# Side-chain swaps in a minibinder against a KTSC domain-containing protein

The target is a KTSC domain-containing protein from Pseudomonadota.

Target sequence: MYHPYLDLNNDSGILQYQFDDTSIEVVFGNGYFRHYLYTYHSAGANNVERMKQLASQGDGLNSYIMRYCRNSYANRW

Starting binder: SREGERALRKLLKRIRFLARNLSEEDEREAKRLERMGREGGDLEELFRELEKLARKIYYKLFLEAGYSEEEARKKAKKAVELILKRVKKKFQ

Backbone model:
């Protein structure tokens, strides 16, 4: 189930996200690739858990990804 | 205030971005509010209209996510309250 990303500072292109125990999928509304999957294997558990926290809070997710996880996706489409 | 105006512009852009993914009617309404903000219209009226549109948009997003009508309404109200509070604080 996808959840709306609140984007409380109105500064990202992220539409929505969903996650399970070991991964998070982030959906962007712009760009050639919209869906980015980050897994414990591709980005590390600490990064994935931090992304889940920021996604749930609705702030800081895009900048965290760009700073620490820019190319750490397992898949994109 | 420059900081407040920038924050408002960001919110208007975000709302238009979300509206584009929902319906042509919502996007038209968002574009109208963006133009109103650029032309220096009545700021209080702009915030009132923006609140109404944003609540409608977030309500639709929460419905699409699978929340009940009651839950979607409550979540949309809370989300918009938080977003507007942060923007209005920048005008102070």
């Amino acid at each position: 189930m996808y959840h709306p990303y609140l984007d409380l500072n109105n500064d990202s292109g992220i539409l929505q996200y969903q996650f399970d125990d070991t991964s998070i999928e982030v959906v962007f509304g712009n760009g050639y690739f919209r869906h980015y999957l980050y897994t414990y294997h591709s980005a590390g558990a600490n990064n994935v858990e931090r992304m889940k926290q920021l996604a749930s809070q609705g702030d800081g997710l895009n900048s965290y990804i760009m700073r620490y996880c820019r190319n750490s996706y397992a898949n994109r489409w | 205030s420059r900081e407040g105006e920038r924050a408002l512009r960001k919110l208007l852009k975000r709302i238009r971005f979300l509206a584009r993914n929902l319906s042509e009617e919502d996007e038209r309404e968002a574009k109208r509010l963006e133009r109103m903000g650029r032309e220096g219209g009545d700021l209080e009226e702009l915030f009132r209209e923006l609140e109404k549109l944003a609540r409608k948009i977030y309500y639709k997003l929460f419905l699409e996510a699978g929340y009940s009508e009651e839950e979607a309404r409550k979540k949309a109200k809370k989300a918009v309250e938080l977003i507007l509070k942060r923007v209005k604080k920048k005008f102070q």

All structures and binding effects described here are model predictions, not experimental findings.

## R20→H, A65→R and R86→I

Binder R20, in helix 1, hydrogen-bonds to target N30, and A65, in helix 3, rests against target P4. R86, in helix 4, touches target L8, hydrogen-bonds to N9 and forms a salt bridge with D59. This variant is predicted to behave as a compromised binder, so the starting design remains the current lead.

The binder repositions, with R65 hydrogen-bonding to target Y17 and the backbone of P4 and S56. H20 loses its partner, and I86 touches only N9. The lost polar contacts may outweigh the gains, but no single swap can be blamed.

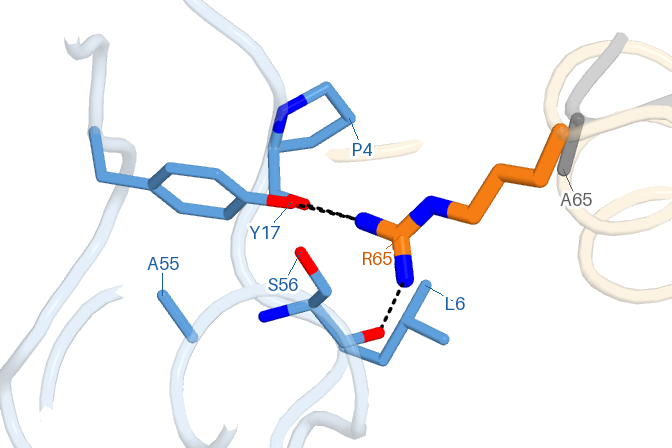
A65→R near target P4, L6, Y17 and S56, with the old binder laid onto the new pose (old side chain gray, new orange, target blue). Only one of the repeated predictions is pictured each time, with dashes for its possible hydrogen bonds; the text follows the consensus of the predictions, so the two can differ.

## L11→F

Binder L11, in helix 1, lies against target N10. The modeled complex suggests that L11→F tightens binding, and this candidate becomes the current lead. F11 keeps the contact, and binder K10 now meets N10 too. A flat ring may cover the asparagine better than a branched chain does.

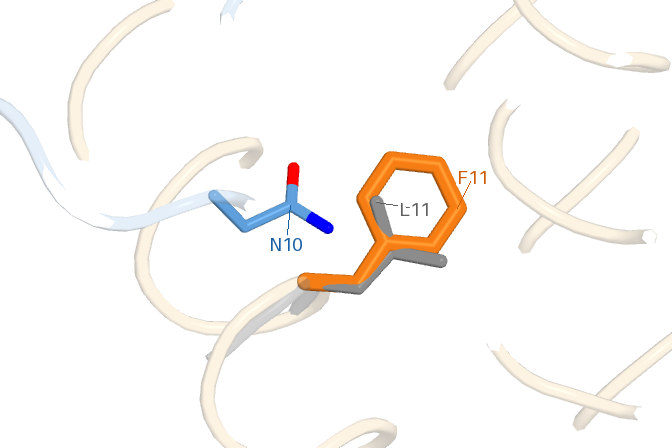
L11→F beside target N10.

## K10→R

Binder K10, in helix 1, touches target N10 and D11. The predicted binding verdict for K10→R is steady, and K10 stays. R10 still touches N10 and hydrogen-bonds to the target's N9 backbone, but leaves D11, apparently an even trade.

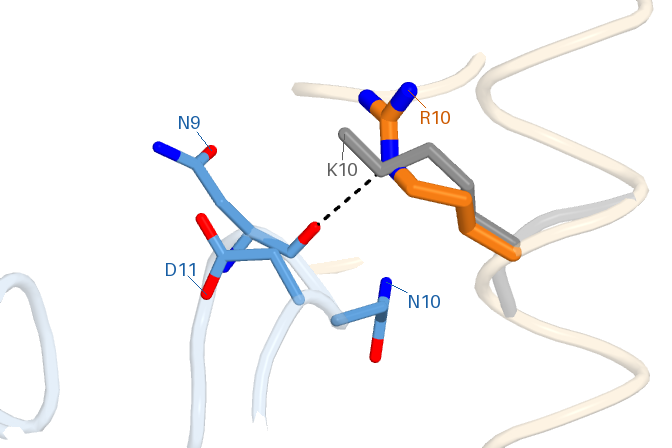
K10→R with target N9, N10 and D11.

## L18→K

Binder L18, in helix 1, only grazes target L15. Variant L18→K is predicted to be a severely compromised binder and is dropped. No reliable complex emerges, so contacts cannot explain the loss. One possibility is that the lysine's charge sits poorly one helical turn from binder R14.

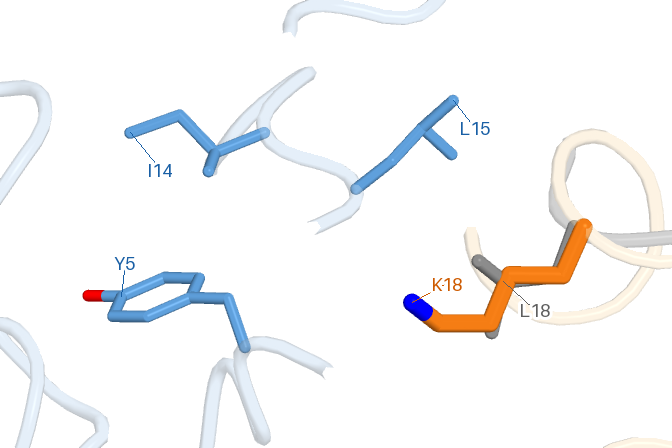
L18→K laid onto the earlier pose, near target Y5, I14 and L15.

## G66→I

Binder G66, in a loop, brushes target M1. The model suggests that G66→I loosens binding, so glycine stays. I66 does settle against M1, but the loop may need backbone angles that suit glycine and strain a β-branched residue.

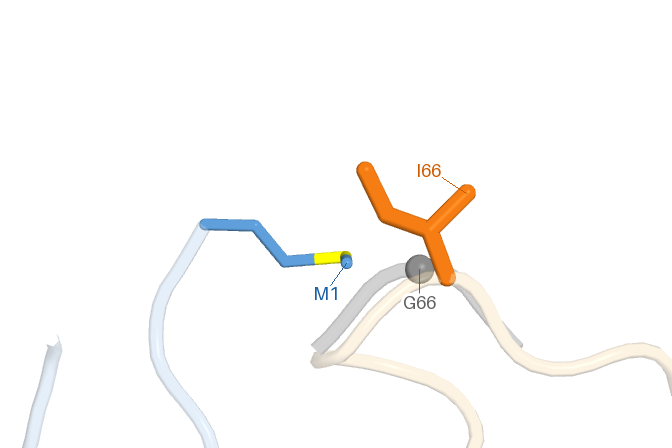
G66→I beside target M1.

## K10→R, L18→K and Y58→F

Binder K10 meets target N10 and D11, and L18 skims L15. Y58, in helix 3, lies against target L6 and hydrogen-bonds to its backbone. The computed verdict is much worse binding, and the current lead stands. The binder again finds no convincing placement. L18→K, which has that effect alone, is the likely cause, so little is learned about F58.

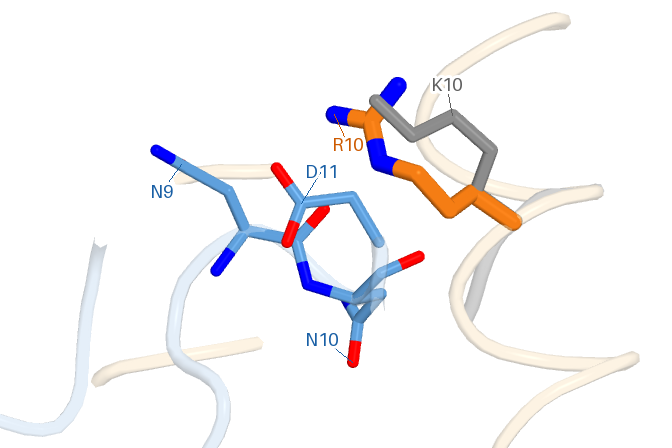
K10→R laid onto the earlier pose, near target N9, N10 and D11.

## R14→Q

Binder R14, in helix 1, hydrogen-bonds to the backbone of target Y5, S12 and I14, touches N10 and forms a salt bridge with D7. Variant R14→Q is expected to bind far more weakly and is set aside.

Of that network, Q14 retains only the Y5 bond. The binder moves, F11 leaves target N10, and Y58 loses its bond to L6. Shorter and uncharged, glutamine seems unable to replace arginine unaided.

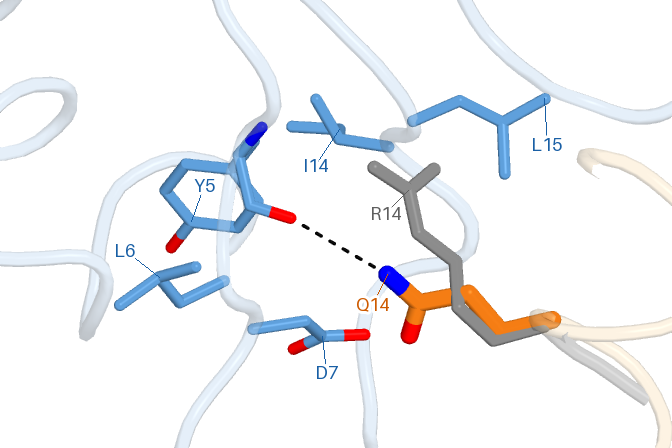
R14→Q near target Y5, L6, D7, I14 and L15, with the old binder laid onto the new pose.

## R55→Y

Binder R55, in helix 3, makes no lasting contact with the target. The modeled complex suggests that R55→Y strengthens binding, and the swap joins the current lead. Y55 makes no lasting contact either, so the interface does not explain the gain.

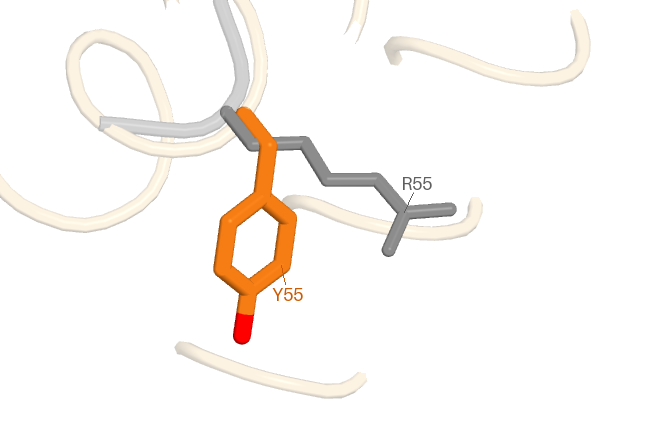
R55→Y, with no target residue close enough to draw.

## R14→L

Binder R14 still bridges target D7 and the backbone of Y5, S12 and I14. The predicted verdict for R14→L is sharply worsened binding, and R14 is kept. The variant yields no trustworthy complex. Leucine's side chain cannot hydrogen-bond, so it would presumably leave this polar site unsatisfied.

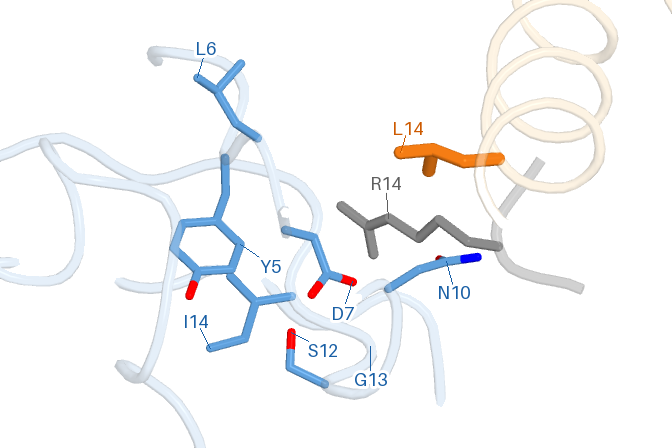
R14→L among target Y5, D7, N10, S12 and I14.

## R86→E

Binder R86 engages target L8, N9 and D59. Variant R86→E behaves in the model as a badly weakened binder and is discarded. E86 holds none of these contacts, and binder R20 also loses target N30. The reversed charge probably turns attraction to D59 into repulsion.

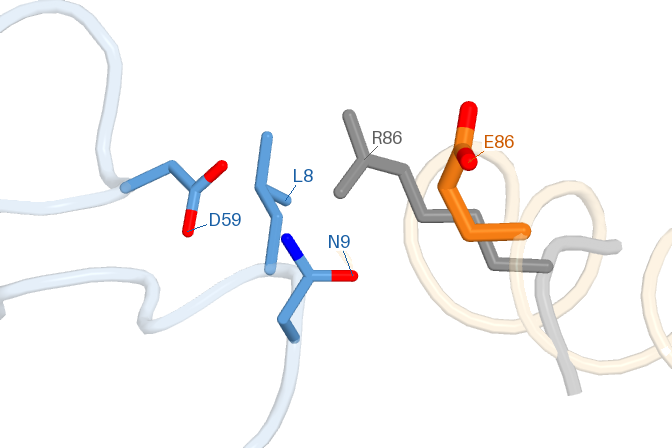
R86→E with target L8, N9 and D59.

## F11→L

Binder F11 lies against target N10. The model suggests that returning to leucine loosens binding, so F11 remains. L11 reaches the same partner, which again points to the ring's broader surface as the advantage.

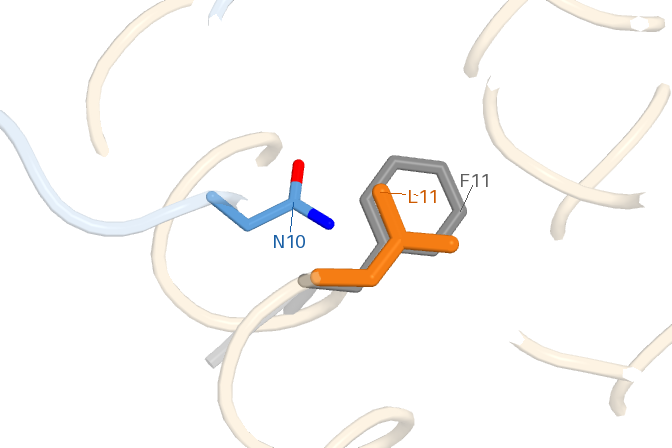
F11→L beside target N10.

## Y58→F

Binder Y58 touches target L6 and hydrogen-bonds to its backbone. The predicted verdict for Y58→F is improved binding, making this candidate the current lead. F58 gives up the hydrogen bond but stays against L6. The nonpolar contact seems to matter more, and the hydroxyl's bond may not have repaid the cost of shedding water.

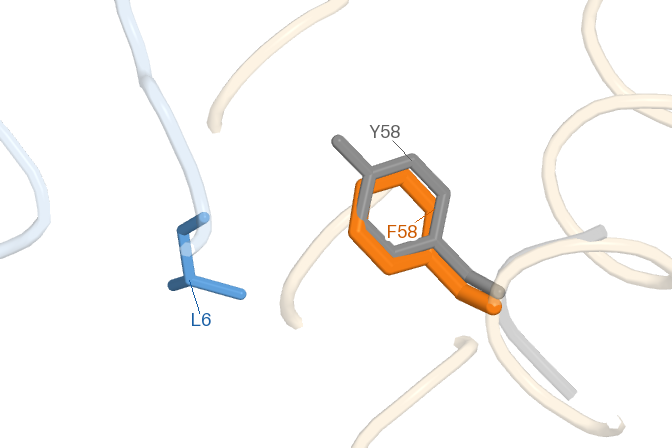
Y58→F beside target L6.

## K10→L, R20→K and I83→K

Binder K10 touches target N10, R20 hydrogen-bonds to N30, and I83, in helix 4, rests on L8. The variant is predicted to be about equivalent to the current lead and is not adopted.

L10 makes only glancing contact, and K20 lets go of the target. K83 hydrogen-bonds to target N10 and the backbone of L6 and D7. Gains and losses may cancel, though the individual effects are unresolved.

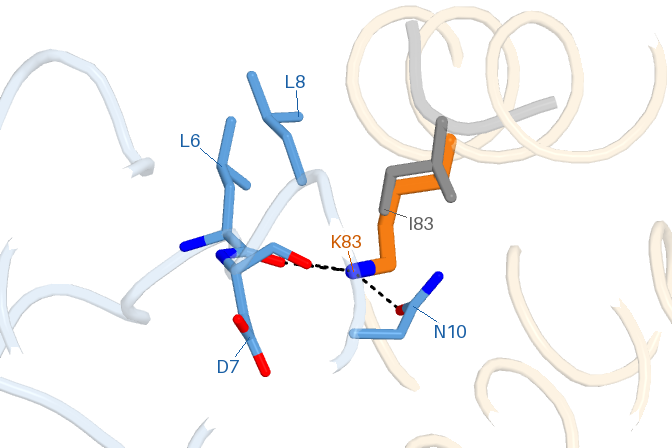
I83→K with target L6, D7, L8 and N10.

## R14→Q alongside Y55 and F58

Binder R14 retains its salt bridge to target D7 and its backbone bonds in the current lead. The modeled complex suggests that R14→Q loosens binding here too, though less drastically, and R14 stays.

Q14 bonds only to the target's L6 backbone. Binder L18 gains contact with target L15, but F11, F17 and N21 lose N10, G13 and L15, respectively. Glutamine alone again appears to anchor helix 1 poorly.

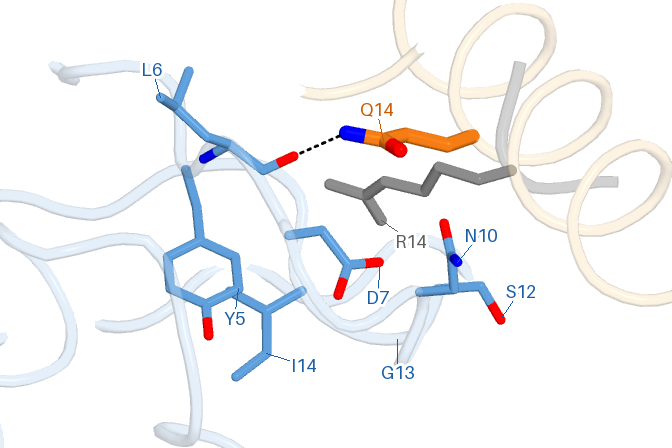
R14→Q among target Y5, L6, D7, N10, S12 and I14.

## R14→Q, L18→K and N21→L

These swaps line one face of helix 1. Binder R14 holds target D7 and the backbone of Y5, S12 and I14, while L18 grazes L15 and N21 rests against it. The computed verdict is improved binding, and all three enter the current lead.

Q14 now hydrogen-bonds to target N10 and the backbone of L6 and D7. K18 takes over the Y5 backbone bond and lies along L15, while L21 covers the strand residues L15 and Q16. Binder A65 moves from target P4 to H3, and F58 gains P4.

Q14 and K18 each lower predicted binding alone, so the swaps appear to cooperate. Removing R14 may make room for lysine's charge, while lysine restores a bond that glutamine can leave unmade. The share owed to L21 is not isolated.

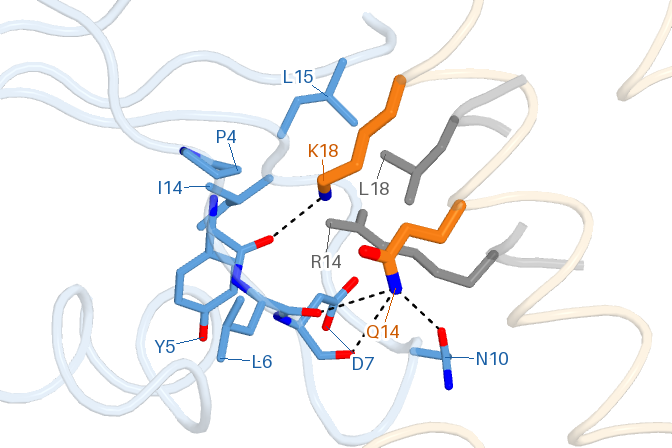
R14→Q and L18→K with target Y5, L6, D7, N10 and L15.

## A65→F

Binder A65 sits against target H3. Variant A65→F is predicted to be a greatly compromised binder and is not kept. F65 reaches target Y2, H3, P4 and Q16, but binder F17 loses L15, L21 loses Q16, and L61 loses P4. The bulky ring probably wedges its neighbors away from the target.

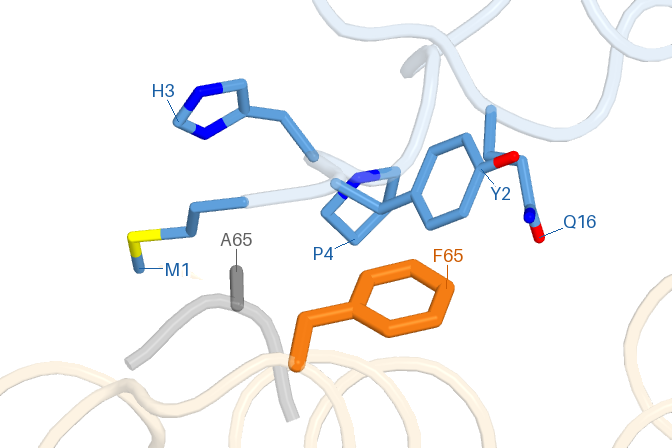
A65→F among target M1, Y2, H3, P4 and Q16.

## The final design

The best design carries L11→F, R14→Q, L18→K, N21→L, R55→Y and Y58→F. It is predicted to bind far better than the starting design, with a confidently modeled interface.

Final binder: SREGERALRKFLKQIRFKARLLSEEDEREAKRLERMGREGGDLEELFRELEKLAYKIFYKLFLEAGYSEEEARKKAKKAVELILKRVKKKFQ

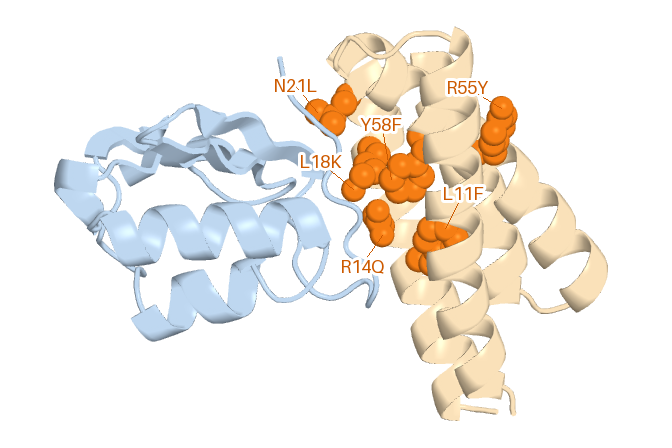
The whole final complex, with the target pale blue, the binder pale orange and the changed side chains as orange spheres.

## What this target wants from a binder

The predictions favor hydrogen-bond donors facing the target's Y5–N10 loop. Binder R14 can fill this role, but Q14 with K18 and L21 does better as a set. They also favor R86, whose positive charge meets target D59 while it engages L8 and N9.

Around these polar anchors, the favored surface is largely nonpolar. Binder F11 covers target N10, F17 and L21 meet L15, F58 touches L6 and joins L61 and F62 at P4, and L82 and I83 meet L8. Y55 is favored without a clear interfacial reason, while position 10 accepts lysine or arginine.

The predictions argue against leucine at binder position 14, Q14 or K18 introduced alone, a negative charge at 86, bulk at 65 and isoleucine at 66. An added contact seems worthwhile only when the surrounding ones can accommodate it.